Reading a Minibinder Interface, Mutation by Mutation

Target, CENP-V/GFA domain-containing protein from Parerythrobacter: MSYVCSKPPVWSCSCHCKACQKLSGAPFVSAFSVPSASVEISGETISFTRESDAGNRVRTSSCAHCGTRVFAQSDGAKHLINIFAGTLSDPSGFRPVSNVYLSEAASWIDPPEADFNFPGMPAA
Starting binder, a 67-residue minibinder: NRDFPFSEEELEEVLEQLSEEELEDVLEDIRALMHYMYGRDPSEEEIELFLFMYVRAKPYRHLKGDI

Structures and outcomes here are all computed; no experiment stands behind any of them.

The binder meets the target in three places. Its helix 2 lies near the target's W11, L80 and M121, with Y36 over S74 and A77. Helix 3 sets L49, F50 and M53 against the target's W11, F116 and P122, while R56 pairs with the acid D115. The C-terminal strand, residues 64 to 67, runs beside the target's first strand and shares backbone hydrogen bonds with it. Just before that strand, L63 sits among the target's C5, P9, F32, L88 and F94. Each mutant below is compared with the current lead, which at first is the starting binder.

1. The first mutant carries M37→L and I67→V. Together they are predicted to make no real difference to binding, and the starting binder stays the lead. M37 touches the target's W11, M121 and P122; L37 keeps the first two. V67 keeps I67's backbone hydrogen bond with M1 and its contacts with M1, C63, T68 and T87. Both swaps exchange one nonpolar side chain for another, which may be why little changes.

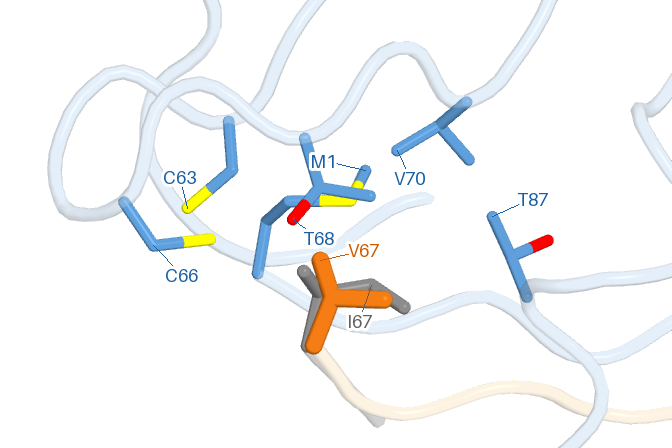
Close-up of I67→V, with the old side chain in gray, the new one in orange and target residues M1, C63, C66, T68, V70 and T87 in blue. These views use one predicted model apiece and draw its polar contacts as dashes; the description keeps to bonds found in a majority of the models.

2. What is modeled next is Y36→D with R56→K, and the pair is predicted to enhance binding to the target, so this mutant becomes the current lead. Y36 rests on the target's S74 and A77; D36 instead hydrogen-bonds to N56 and S74 and touches G76 and A77. K56 still reaches D115, and also V97 and F116. A small, polar acid plausibly suits the polar N56 and S74, but the two mutations are not separated.

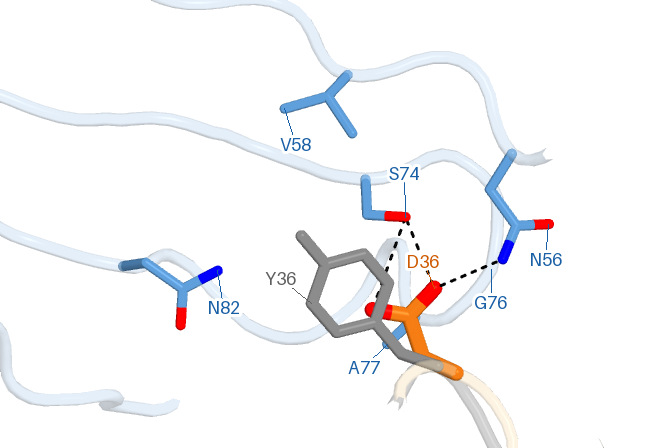
Close-up of Y36→D beside target residues N56, V58, S74, G76, A77 and N82.

3. Should the binder carry A32→M and F50→M, its predicted affinity for the target holds about steady, and the lead is unchanged. A32 only grazes the target's G76, A77 and H79, whereas M32 rests on A77 and H79. M50 keeps F50's contact with W11 but gives up P122. The gain at one site may offset the loss at the other.

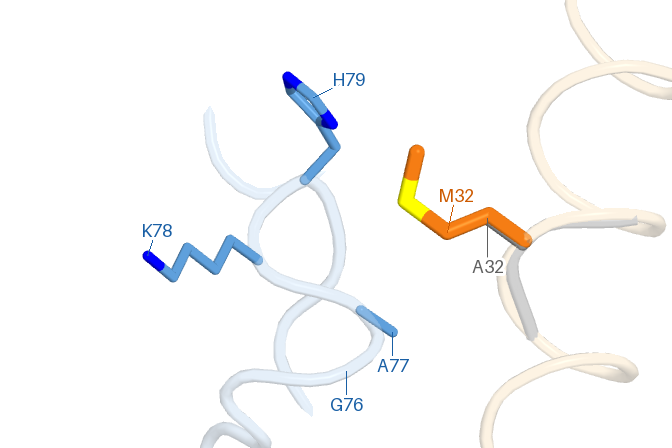
Close-up of A32→M beside target residues G76, A77, K78 and H79.

4. F6→L and A57→R together are predicted to impair binding, and the lead stays. F6 lies against the target's F116, while L6 finds no lasting partner. R57, like A57, stays only at the margin of P8, P9 and V97. Losing an aromatic contact at position 6 may contribute, though the arginine cannot be cleared.

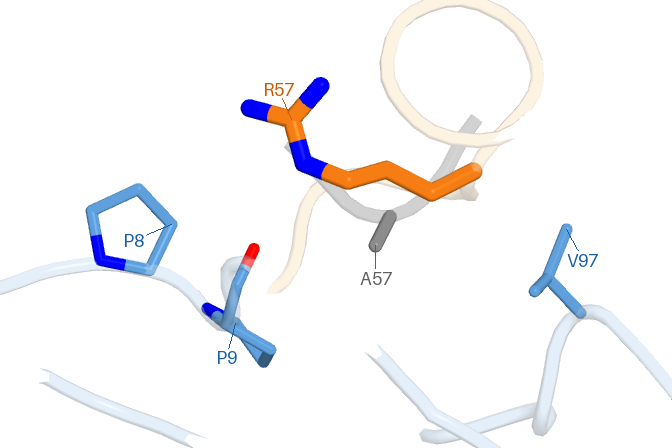
Close-up of A57→R beside target residues P8, P9 and V97.

5. What is modeled in this case is M53→L with L63→E, and it is predicted to impair binding to the target severely; the lead stands. L53 keeps W11, V97 and F116 but loses F118 and P122. E63 keeps only the backbone hydrogen bond with C5, leaving L63's contacts with C5, P9, F32, L88 and F94 empty. A charged side chain is probably a poor match for that largely nonpolar pocket.

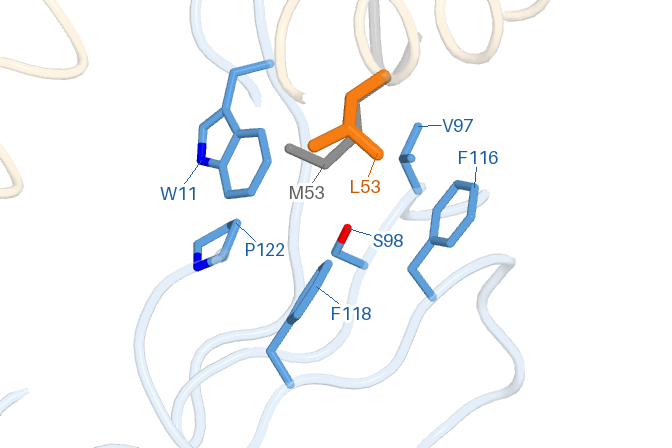
Close-up of M53→L beside target residues W11, V97, S98, F116, F118 and P122.

6. Should the binder carry R2→E and F52→E, its affinity for the target is expected to fall, so the lead is kept. Position 2 has no steady contact before or after. F52 lies at the edge of the target's F116, and E52 settles against that same ring, while Y60 loses G93 and R95. An acid is perhaps a poor neighbor for an aromatic ring, but this remains a guess.

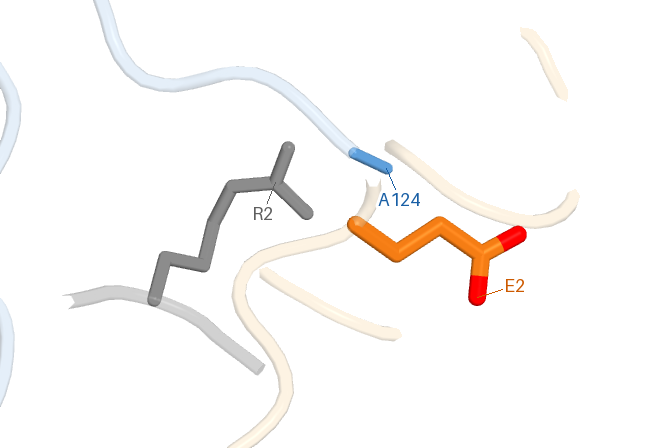
Close-up of R2→E near target residue A124, with the old binder laid onto the new pose.

7. A57→R returns, now with I67→K, and the pair is predicted to impair binding; the lead does not move. This time R57 forms a salt bridge with the target's D115 and hydrogen-bonds to R95's backbone, but it also sits near R95's like charge. K67 keeps its backbone bond with M1 and its contact with T68, yet loses side-chain contact with M1, C63 and T87. Lysine's charge may suit this partly nonpolar site less well than isoleucine.

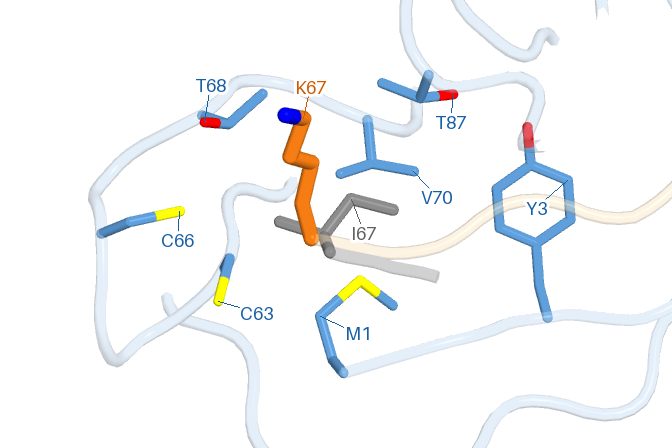
Close-up of I67→K beside target residues M1, Y3, C63, C66, T68, V70 and T87.

8. What is modeled here is R2→I with F4→E, and it is predicted to leave binding to the target about unaffected, so the lead remains. Neither R2 nor I2 holds a steady contact. F4 rests on the target's A124, and E4 lets go of it. That single contact with a small residue may simply contribute little.

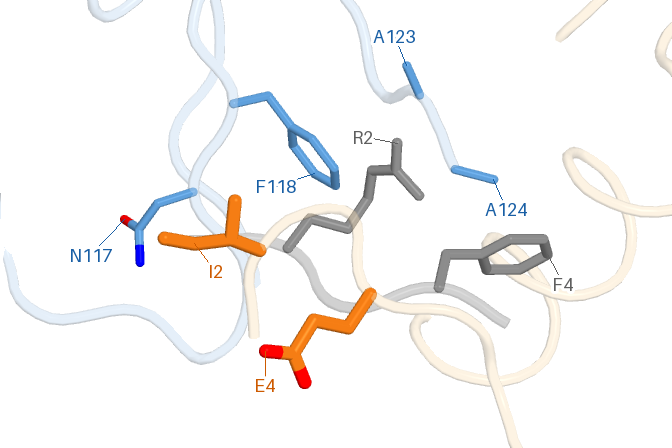
Close-up of F4→E and R2→I near target residues N117, F118, A123 and A124.

9. Should the binder carry F50→W and K58→L, its predicted affinity for the target falls, and the lead holds. W50 keeps both of F50's partners, W11 and P122, and L58 gains a firmer contact with P8. The changed positions therefore do not explain the result. Elsewhere, L33 loses W11 and Y60 loses R95, which may matter.

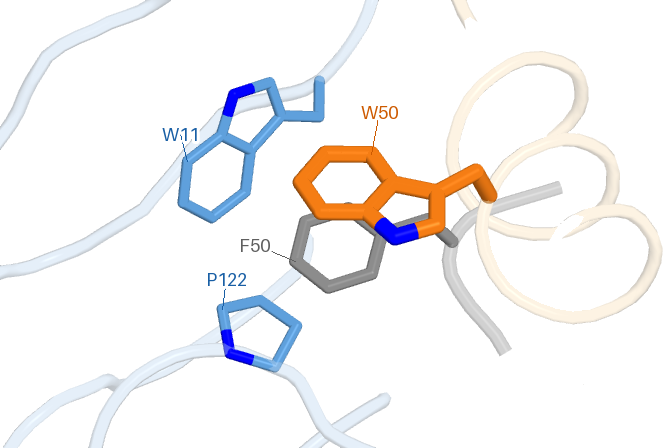
Close-up of F50→W beside target residues W11 and P122.

10. E46→R and L63→Q together are predicted to impair binding by a large margin, so the lead stays. R46 gains contact with the target's A123 and A124 and a hydrogen bond to A123's backbone. Q63 keeps C5 and P9 but loses F32, L88 and F94. As with the acid tried at 63, a polar side chain seems ill suited to this pocket, though R46 may share the blame.

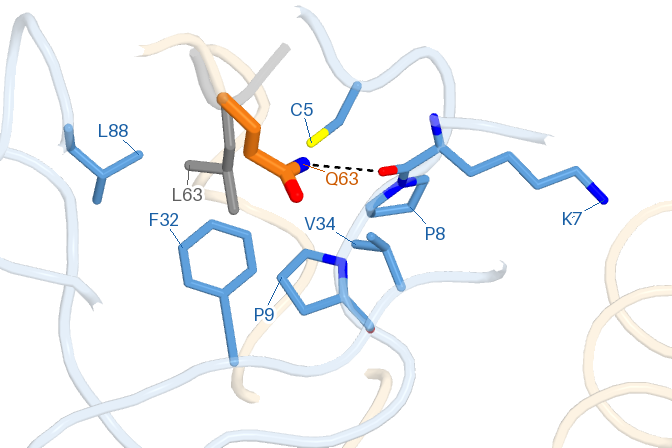
Close-up of L63→Q beside target residues C5, K7, P8, P9, F32, V34 and L88.

11. What is modeled now is Y54→M with Y60→D, and it is predicted to impair binding to the target; the lead is retained. Y54 touches P8, P9 and V10, whereas M54 shifts to V10 and W11. Y60 lies on G93, F94 and R95, and D60 merely skirts them. The short acid probably cannot replace tyrosine's broad ring there, but the two mutations are untested apart.

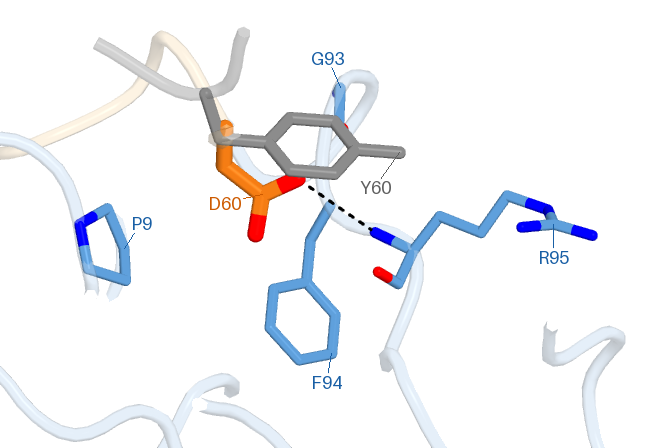
Close-up of Y60→D beside target residues P9, G93, F94 and R95.

12. Should the binder carry E46→F and G65→S, its affinity for the target is expected to fall sharply, and the lead remains. F46 rests on P122, A123 and A124, where E46 only grazes A124. S65 keeps the backbone bond with Y3 and adds a hydrogen bond to T87's backbone. Both sites gain contacts, so the contacts do not explain the drop.

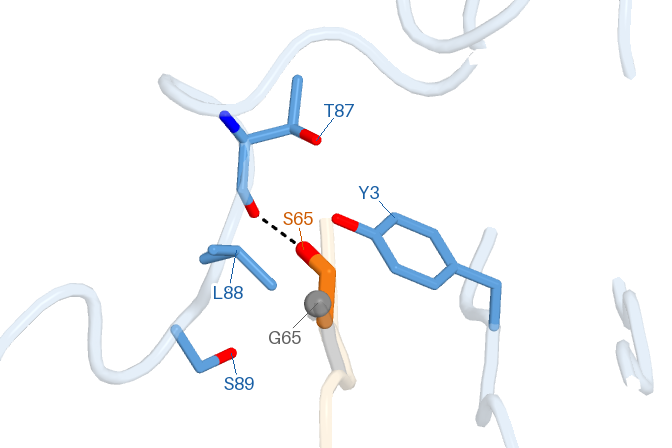
Close-up of G65→S beside target residues Y3, T87, L88 and S89.

13. D3→N with A57→S is predicted to improve binding, and this mutant becomes the current lead, carrying D36 and K56 along. D3 touches nothing steadily, and N3 only nears the target's N117. S57 now rests on P9, where A57 was marginal, and Y60 hydrogen-bonds to R95's backbone. A small side chain appears to fit at 57, though N3's share is unknown.

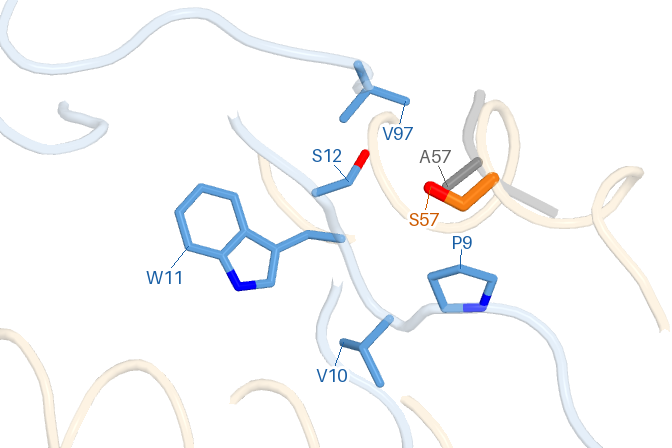
Close-up of A57→S beside target residues P9, V10, W11, S12 and V97.

14. What is modeled in this case is L49→F with I67→V, and it is predicted to impair binding to the target badly, so the lead stays. F49 keeps all of L49's partners: F116, F118 and P122. V67 loses Y3 and V70 but holds M1, C63, T68 and T87. Since I67→V came through earlier almost unchanged, suspicion leans toward the bulkier F49, but the lead has changed since then and the contacts do not settle it.

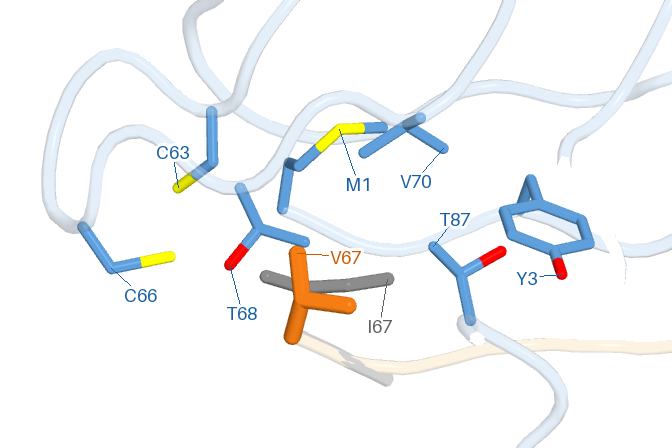
Close-up of I67→V beside target residues M1, Y3, C63, C66, T68, V70 and T87.

15. Should the binder carry E46→F and D66→A, its predicted affinity for the target falls, and the lead is kept. F46 again gains contact with A123 and A124. A66 keeps the hydrogen bond to S89, because the binder's backbone makes it. The contacts offer no clear reason; swapping a charged residue for a greasy one at 46 may be unfavorable.

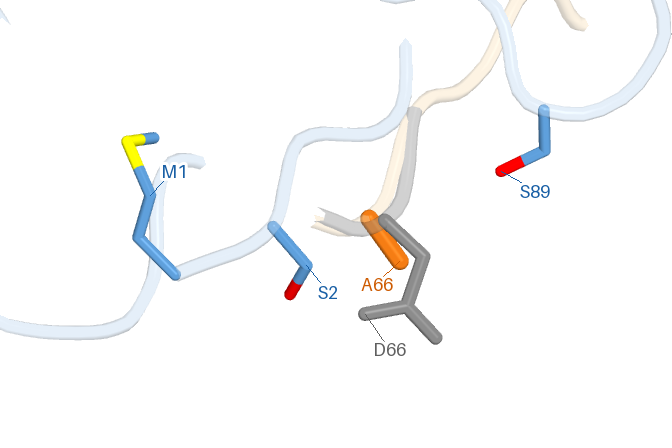
Close-up of D66→A beside target residues M1, S2 and S89.

16. Y38→H and D66→E together are predicted to improve binding, and this mutant becomes the current lead. H38 keeps Y38's contact with M121 and its hydrogen bond to P122's backbone, and E66 keeps the backbone bond to S89. The visible gain is at unchanged E46, which now touches A123 and A124 and hydrogen-bonds to A124's backbone. That may help, but neither mutation can be credited alone.

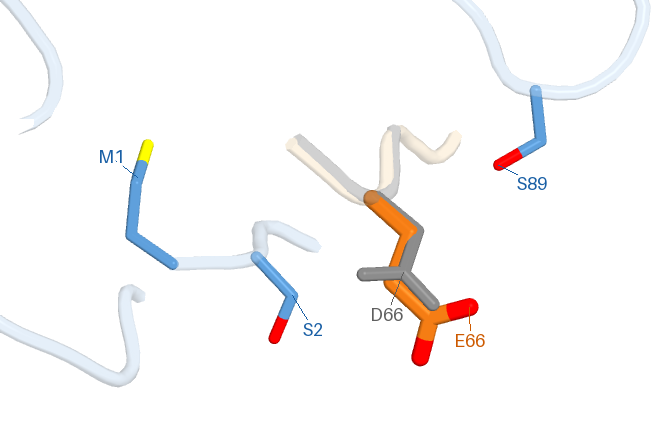
Close-up of D66→E beside target residues M1, S2 and S89.

17. What is modeled here is E46→D with K58→R, and it is predicted to leave binding to the target about unaffected, so the lead stands. D46 holds A123 but loses A124 and the hydrogen bond to its backbone. R58, like K58, barely reaches P8. Both swaps preserve charge, which may be why the prediction holds.

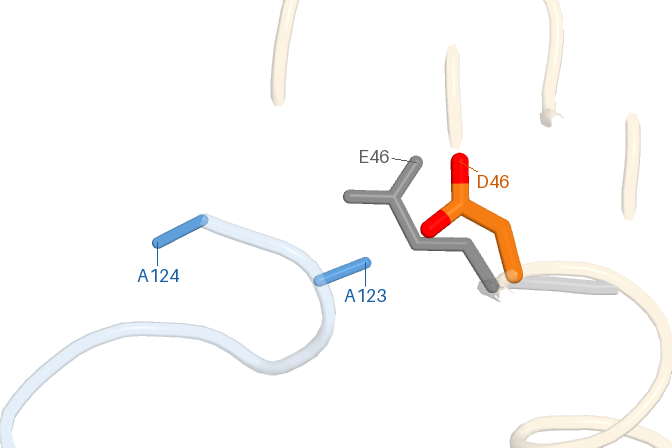
Close-up of E46→D beside target residues A123 and A124.

18. Should the binder carry A32→V and M37→L, its affinity for the target is expected to fall steeply, and the lead is kept. V32 rests on H79, where A32 only brushes G76 and A77. L37 keeps M121 but loses W11 and P122, and E46 loses A123 and its bond to A124's backbone. Less nonpolar contact with W11 and P122 may contribute, although M37→L was tolerated in its earlier pairing.

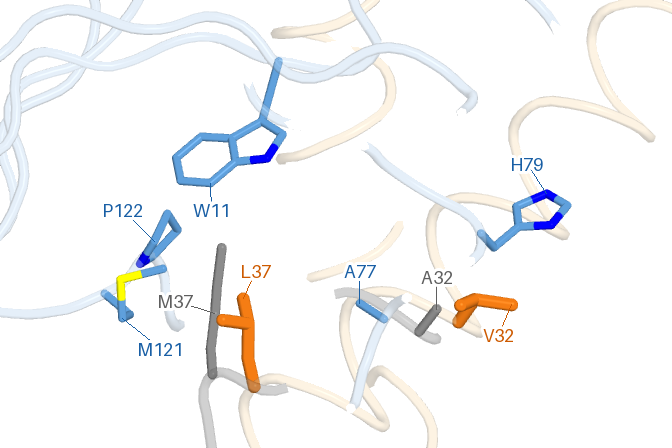
Close-up of M37→L and A32→V beside target residues W11, A77, H79, M121 and P122.

The best design is therefore the one that gained H38 and E66. It also carries N3, D36, K56 and S57, and it is predicted to bind far better than the starting binder.

Final binder: NRNFPFSEEELEEVLEQLSEEELEDVLEDIRALMHDMHGRDPSEEEIELFLFMYVKSKPYRHLKGEI

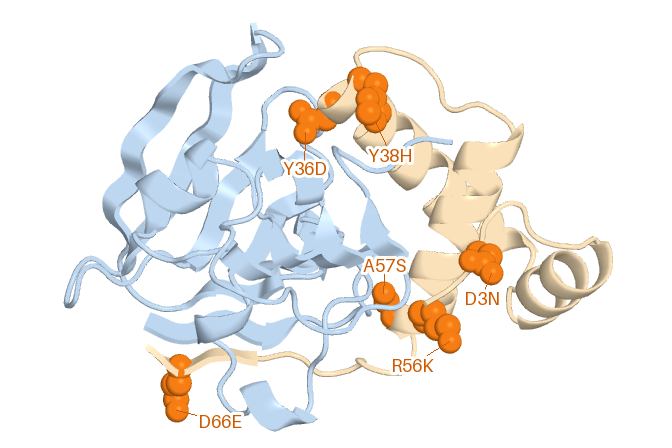
The whole final complex, with the target in pale blue, the binder in pale orange and the side chains that differ from the start as orange spheres.

What does this target want from a binder? The predictions favor a nonpolar core: L33, M37, L49, F50 and M53 gathered around the target's W11, F116 and P122. Similar size alone is no guarantee, since leucine at 37 is tolerated in one pairing and not in another, and tryptophan at 50 is predicted to fare worse despite keeping its contacts.

Position 63 calls for a large nonpolar side chain. Glutamate and glutamine there both accompany steep predicted losses, each with a partner mutation. Position 67 favors an aliphatic residue; lysine appears in a mutant predicted to be weaker, while valine's record is mixed. In this strand, backbone hydrogen bonds seem to do much of the work, and 66 can change to glutamate without losing its bond to S89.

Around the core, polar groups have their places. An aspartate at 36 can meet N56 and S74, and a lysine at 56 can face the acid D115. Position 46 seems to prefer an acid near A123 and A124: aspartate is tolerated, while phenylalanine and arginine appear only in mutants predicted to be weaker. Position 57 seems to want something small, since serine is carried forward and both arginine mutants are predicted to fare worse. Tyrosine at 60 looks worth keeping beside F94 and R95.

The main things to avoid are polar groups in the pocket at 63 and the assumption that more contact means stronger predicted binding. Most mutations here were tried in pairs, so these preferences are leads to test, not settled rules.